# Nanobody mutations against an Hpt domain-containing protein

Target, an Hpt domain-containing protein from Alphaproteobacteria: MEVRANMQVSLDSAKYKLVEEHLARLKDEFRKNLDERILKIETCWIAAKDPELAENALAVVIHEVHRLAGTAASFGFHAIGEEAAQLDARLQSALQQSFSWSMFEEFDSKIEYLLDLLEAELP

Starting nanobody: QVQLQESGGGLVQAGGSLRLSCAAAGRTRFIQAVGWFRQAPGKEREFVGTMNLNDGSTYYADSVKGRFIISRDNAKNTVYLQMNSLKPEDTAVYYCAATHDEVLTLKTVAYWGQGTQVTVSS

Modelled complex:
């Protein structure tokens, strides 16, 4: 009975270690391209203010926010995931109406906050 | 976003010196180069000089080379423009600029300061 209980504890410990290693790998994968994603969102958000660039730039930002909303919590970044999800819903609604900067200007502080959350997760 | 604030402009006699400061605040981690442009009345904004923040290397327009020196204080997040042997043709509004690109040009500027006036009297 003690041998079987010790074997079960040992197997459960190995299982926890494998799960922890998998989650760590997912977080590392999320972080590997995080600087590029931050810069893409930042530069496209700036470009969105130029009428000639706005439509394409907003589409990039909205797409990146949508991807974060769908994935960040799964990688263990729950604050990022929650903020991105709230912002995604509002951005998607605005997108259906217009691609002009005037429809998105109100989100400036929320985009900057999301970028701050992302930057805090850089190595 | 990044906020740039210039200071140190003013009136100076020809042959004199002046030091401009550009303090940066905000998301400065992704800034790769900082530099200076200037705009005289009725003229287009022109490049003055730049510093690559990764290696500290500097590059200057021919009109200011040897007279202007860019330096930085990383602890204060500040870049300086030391202007020596000033000439009346150096009179302009001086703008700090920052870029996410390795090379600072009018097309790569991501952030501008508000500008500081430099006036060089004869």
């Amino acid at each position: 009975m003690e041998v079987r209980a010790n074997m079960q504890v040992s197997l459960d410990s190995a299982k926890y270690k494998l799960v922890e290693e998998h989650l760590a790998r997912l977080k590392d994968e999320f972080r590997k391209n995080l600087d590029e994603r931050i810069l893409k969102i930042e530069t496209c958000w700036i470009a969105a203010k130029d009428p000639e660039l706005a439509e394409n730039a907003l589409a990039v930002v909205i797409h990146e926010v949508h991807r974060l909303a769908g994935t960040a919590a799964s990688f263990g970044f729950h604050a990022i995931g929650e903020e991105a999800a709230q912002l995604d819903a509002r951005l998607q609604s605005a997108l259906q109406q217009s691609f002009s900067w005037s429809m998105f200007e109100e989100f400036d502080s929320k985009i900057e906050y999301l970028l701050d959350l992302l930057e805090a997760e850089l190595p | 976003q990044v906020q740039l604030q210039e200071s140190g402009g003013g009136l100076v006699q020809a042959g004199g010196s002046l030091r401009l400061s550009c303090a940066a605040a905000g998301r400065t981690r992704f800034i790769q180069a900082v530099g200076w442009f200037r705009q005289a009345p009725g003229k287009e904004r022109e490049f003055v000089g730049t510093m690559n923040l990764n290696d500290g290397s500097t590059y200057y327009a021919d009109s200011v080379k040897g007279r202007f020196i860019i330096s930085r204080d990383n602890a204060k997040n500040t870049v300086y423009l030391q202007m020596n042997s000033l000439k009346p043709e150096d009179t302009a509004v001086y703008y700090c600029a920052a870029t996410h690109d390795e090379v600072l040009t009018l097309k790569t500027v991501a952030y501008w300061g508000q500008g500081t006036q430099v006036t060089v009297s004869s």

The site is mostly helical, mixing acidic target residues (D35, E42, E112, D116, E119) with I38, L39, T43, I46 and L115, plus L122 and P123 in a loop. The nanobody meets it with framework residue Q1, CDR1 residues R27, R29 and F30, and CDR3 residues H100 and Y111. Numbering is sequential along each chain, not by an antibody scheme. All structures and outcomes here come from prediction, not measurement.

## R29N and F30I

In CDR1, R29 rests against target L122 and hydrogen-bonds to the backbone of P123, while F30 covers target D35, I38 and L39. The mutant comes out far behind the starting design in the prediction. It cannot be placed reliably on the target. Both replacements are smaller and may fall short of their partners, though their effects cannot be separated.

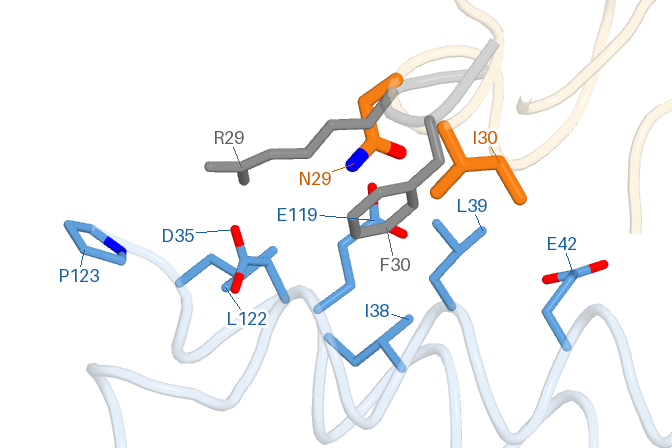
F30I and R29N laid onto the earlier pose, with old side chains gray, new ones orange, and target residues, including D35, L39 and L122, blue. Only one of the repeated predictions is pictured each time, with dashes for its possible hydrogen bonds; a bond that most other predictions lack is treated as absent in the text.

## R27E, R29L and F30K

Besides R29 and F30, this mutant changes R27, which forms salt bridges with target E42, E112, D116 and E119. The modelled interface deteriorates sharply, leaving no trustworthy pose. Glutamate facing this acidic cluster is probably repelled, but the other mutations may contribute.

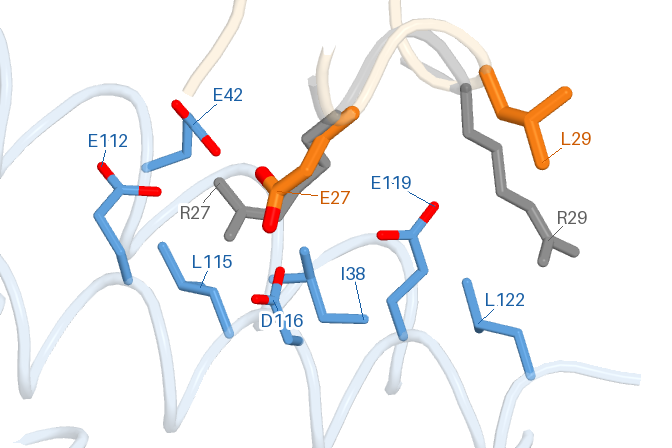
R27E and R29L overlaid on the earlier pose, near target E42, E112, D116, E119 and L122.

## H100G

H100 in CDR3 lies against target L39 and T43. Glycine here is predicted to weaken binding greatly. No dependable arrangement emerges, which suggests that the side chain supplies needed packing, or that glycine makes the loop too flexible.

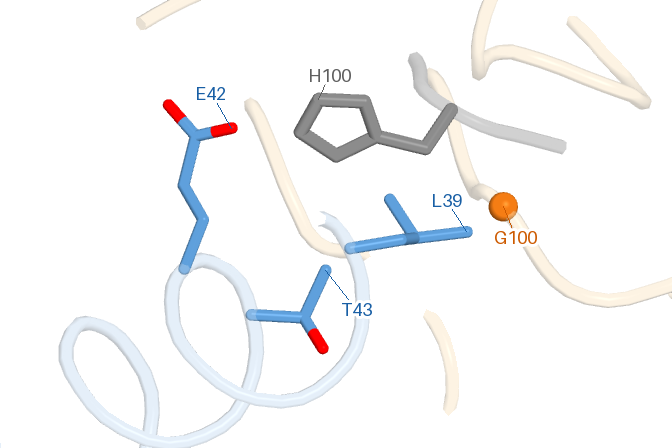
H100G beside target L39, E42 and T43.

## H100K and Y111W

H100 changes together with Y111, which hydrogen-bonds to target E42 and leans on I46. The pair is computed to be strongly unfavorable, and its placement is uncertain. Tryptophan lacks tyrosine's hydroxyl, and lysine may cover target L39 less well than a ring; either could matter.

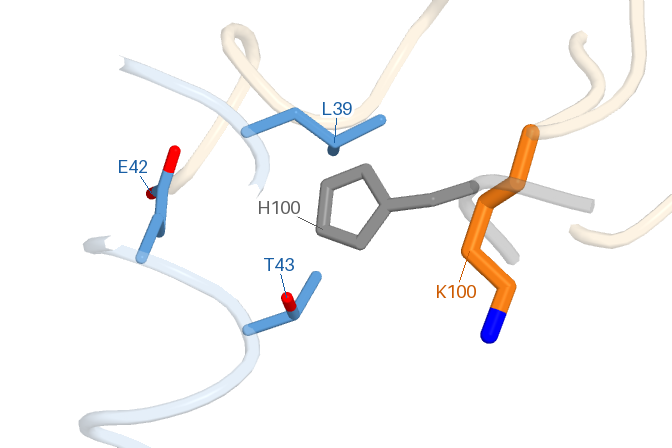
H100K with target L39, E42 and T43.

## R29K and Y111K

Lysine replaces both R29, next to target L122 and P123, and Y111, next to target E42 and I46. The modelled interaction gets much weaker, with no credible pose. Adding positive charge near an acidic surface apparently cannot make up for the original side chains' shapes and hydrogen bonds.

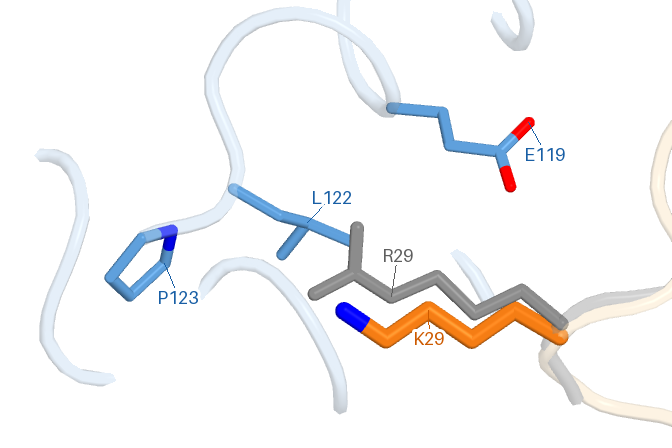
R29K near target E119, L122 and P123.

## H100F

Phenylalanine replaces the histidine that touches target L39 and T43. The modelled interface improves, and H100F is carried forward into the best design so far.

F100 keeps those contacts and also presses against target E42. A larger, nonpolar ring probably covers this helix surface better. The gain comes even though binder Q1 stops packing against target E112 and binder R27 loses its salt bridge to target E119.

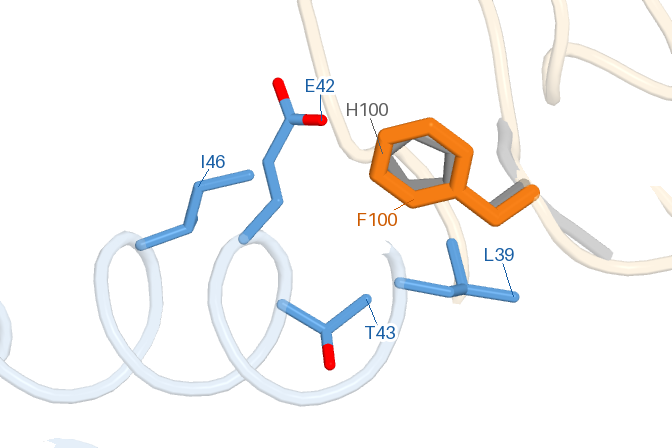
H100F beside target L39, E42, T43 and I46.

## R29F, F30Y and Y111N

R29 contacts the target's terminal loop, F30 now touches target L122 as well as D35, I38 and L39, and Y111 meets target E42 and I46. Changing all three puts the mutant far behind the H100F design in the prediction. With no reliable pose, lost hydrogen bonds and lost packing at position 111 are only possible explanations.

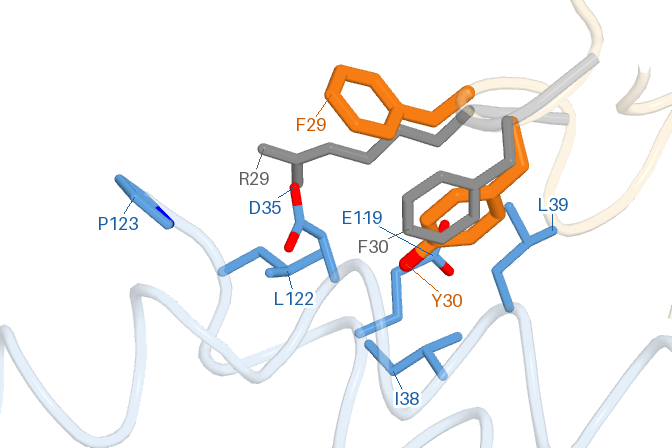
F30Y and R29F laid onto the earlier pose, with target D35, I38, L39, L122 and P123.

## R27I and Y111V

R27 pairs with target E42, E112 and D116, and Y111 also bonds to E42. These mutations are predicted to weaken binding severely. The nanobody finds no convincing position, plausibly because short hydrocarbon side chains offer those carboxylates neither charge nor hydrogen bonds.

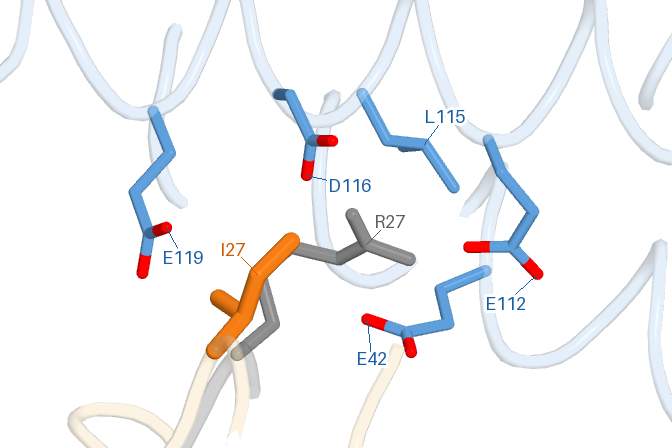
R27I overlaid on the earlier pose, facing target E42, E112, L115, D116 and E119.

## R29V, A110W and Y111N

A110 in CDR3 only grazes target I46, against which Y111 sits, while R29 reaches target L122 and P123. The modelled interaction becomes far weaker, and new contacts cannot be assigned. Tryptophan may crowd the interface, or shortening R29 and Y111 may suffice to explain the loss.

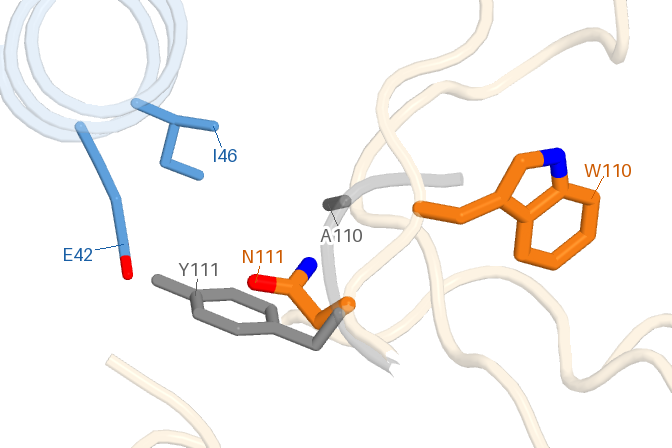
Y111N and A110W superimposed on the earlier pose, beside target E42 and I46.

## F30E and F100L

Both phenylalanines touch target L39, with F30 also against D35 and F100 against E42 and T43. Replacing them is computed to be highly unfavorable. No pose is well supported. Glutamate near target D35 likely adds repulsion to the loss of aromatic packing.

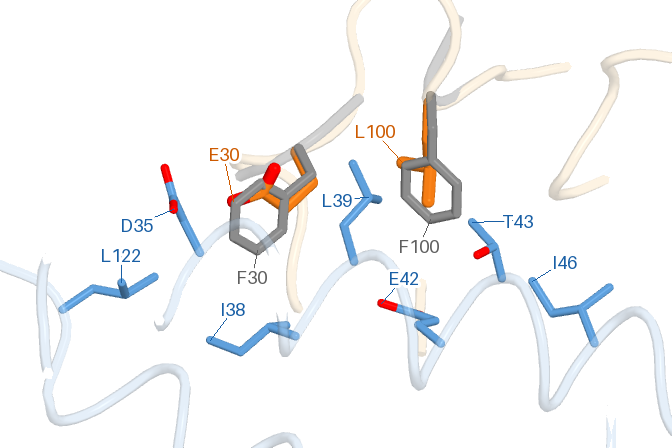
F100L and F30E laid onto the earlier pose, with target D35, I38, L39, E42 and T43.

## F100Y, A110R and Y111H

These CDR3 positions line one target helix, F100 at L39, E42 and T43, A110 just reaching I46, and Y111 at E42 and I46. The modelled interface deteriorates markedly. The binding geometry is unresolved, so the loss cannot be pinned on the added hydroxyl, the long arginine or the smaller ring.

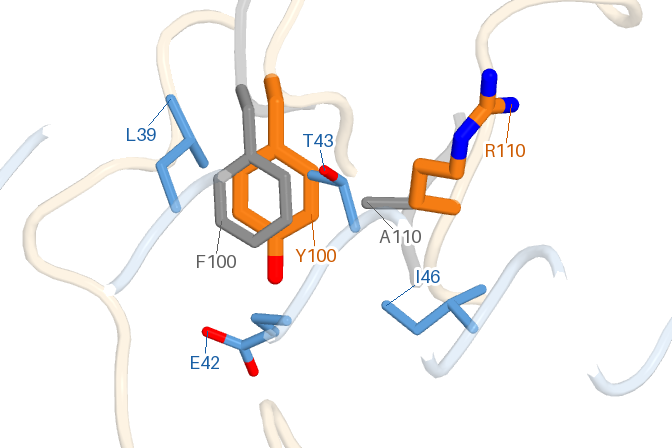
F100Y and A110R near target L39, E42, T43 and I46.

## F100L

Here only F100 changes, over target L39, E42 and T43. The mutant comes out behind the best design so far in the prediction.

Leucine still touches target L39 and E42 but misses T43, probably for lack of reach. Binder Q1 regains packing with target E112 and loses its backbone hydrogen bond to target E42. The setback is milder than with F30E included, implying that glutamate carries its own cost.

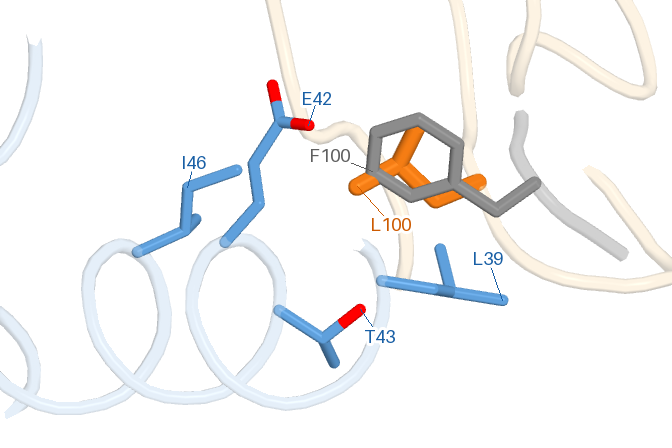
F100L beside target L39, E42, T43 and I46.

## F100M

Methionine takes the place of the same ring on target L39, E42 and T43. It is predicted to weaken binding substantially.

M100 keeps all these partners, while binder R29 loses its hydrogen bond to the backbone of target P123. The contacts alone do not explain so large a drop. A flexible chain may support the interface less well than a rigid ring.

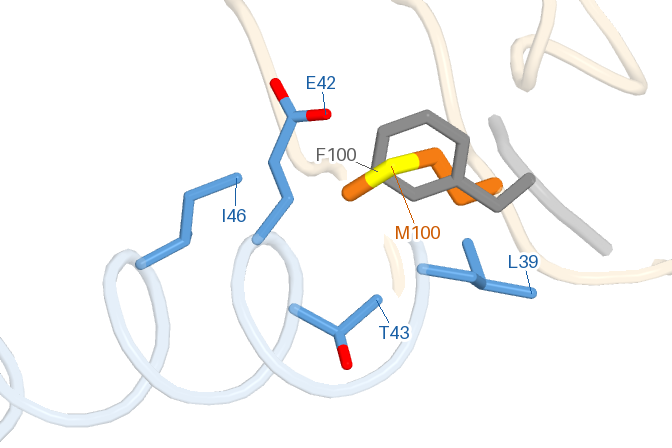
F100M with target L39, E42, T43 and I46.

## F30R, I31L and N54I

F30 lies against target D35, I38, L39 and L122, whereas I31 in CDR1 and N54 in CDR2 make no lasting target contact. The modelled interaction gets stronger, and all three mutations join H100F in the best design so far.

R30 retains packing with target D35, I38 and L39 and adds salt bridges to D35 and E119. The position no longer touches target L122, and binder R29 loses its bond to target P123. Arginine likely suits this spot because its hydrocarbon stem can pack while its tip reaches the acids. L31 and I54 still lack steady contacts, but indirect contributions cannot be excluded.

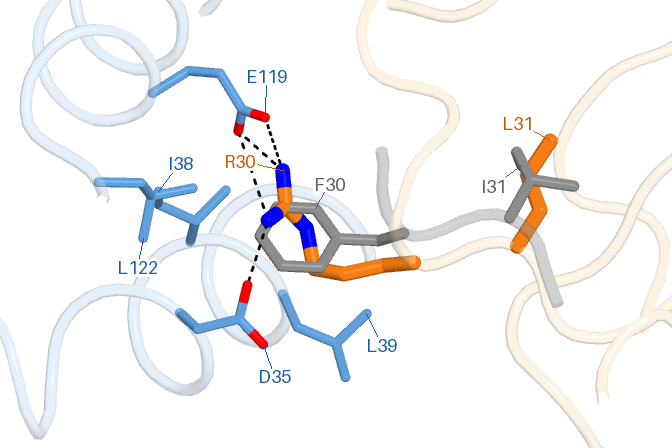
F30R and I31L near target D35, I38, L39, E119 and L122.

## D101N and E102P

Neither of these acidic CDR3 residues touches the target consistently. The mutant comes out ahead in the prediction, and both mutations are kept.

N101 and P102 make no steady contacts either, so direct interactions do not account for the gain. Removing negative charge may ease repulsion from the acidic site, and proline may stiffen the loop carrying F100.

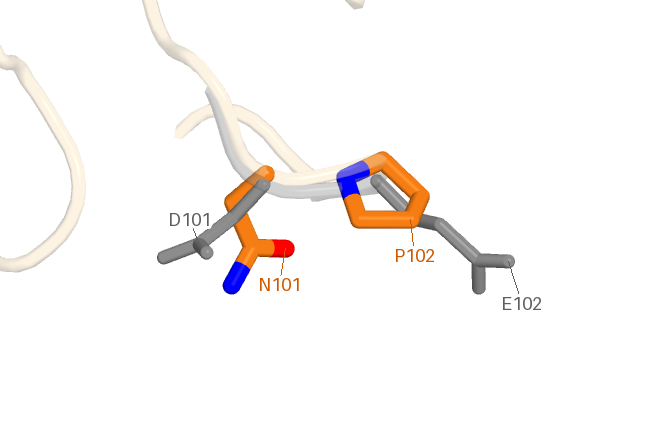
D101N and E102P, with no target residue close enough to be drawn.

## Y111N

Y111 still hydrogen-bonds to target E42 and rests on I46. Asparagine is computed to be very unfavorable relative to the best design so far, and no reliable pose remains. It is probably too short to span both partners. This single mutation suggests that Y111N also hurt the earlier combinations containing it.

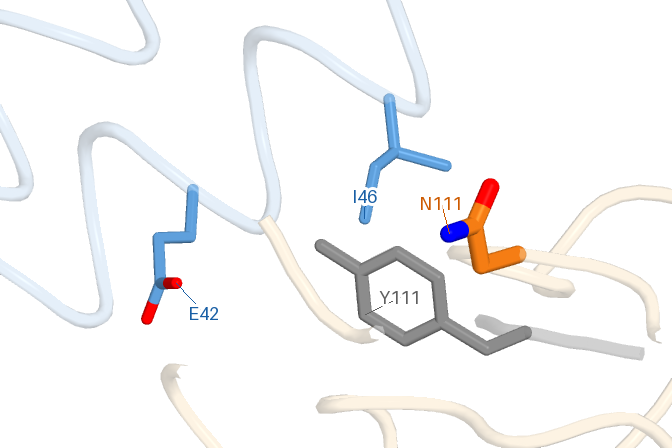
Y111N beside target E42 and I46.

## The final design

The best design overall carries F30R, I31L, N54I, H100F, D101N and E102P: QVQLQESGGGLVQAGGSLRLSCAAAGRTRRLQAVGWFRQAPGKEREFVGTMNLIDGSTYYADSVKGRFIISRDNAKNTVYLQMNSLKPEDTAVYYCAATFNPVLTLKTVAYWGQGTQVTVSS

It comes out far ahead of the start in the prediction, with a confidently modelled interface. Binder R29 now forms a salt bridge with target D35 while still touching L122, and binder Q1 meets target E112 through packing and a backbone hydrogen bond.

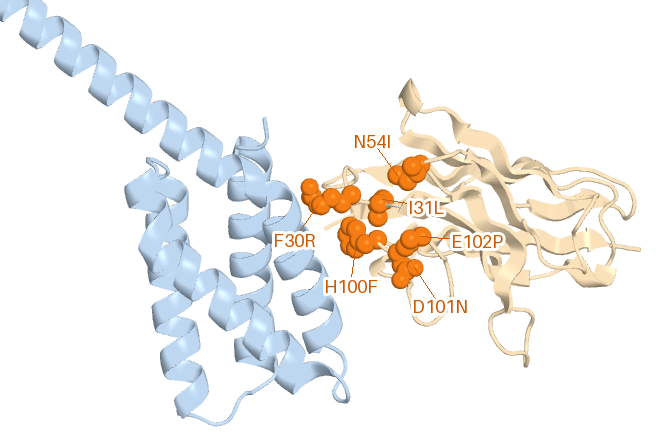
The final complex, with the target pale blue, the binder pale orange and side chains that differ from the start as orange spheres.

## What this target wants from a binder

The predictions favor arginines in CDR1 that combine packing with charge pairing: R27 toward target E42, E112 and D116, R29 toward D35 and L122, and R30 across I38 and L39 to D35 and E119. These positions change only in combinations, so their individual importance is inferred.

In CDR3, the models prefer phenylalanine at 100, over target L39, E42 and T43, and tyrosine at 111, linking target E42 and I46. They also favor neutral N101 and P102 over the original acidic pair.

The changes to avoid, by these predictions, are glycine or the nonaromatic leucine and methionine at 100, loss of the tyrosine at 111, and probably acidic residues at 27 or 30. Positive charge appears to help where it reaches a target carboxylate while preserving the packing beneath it.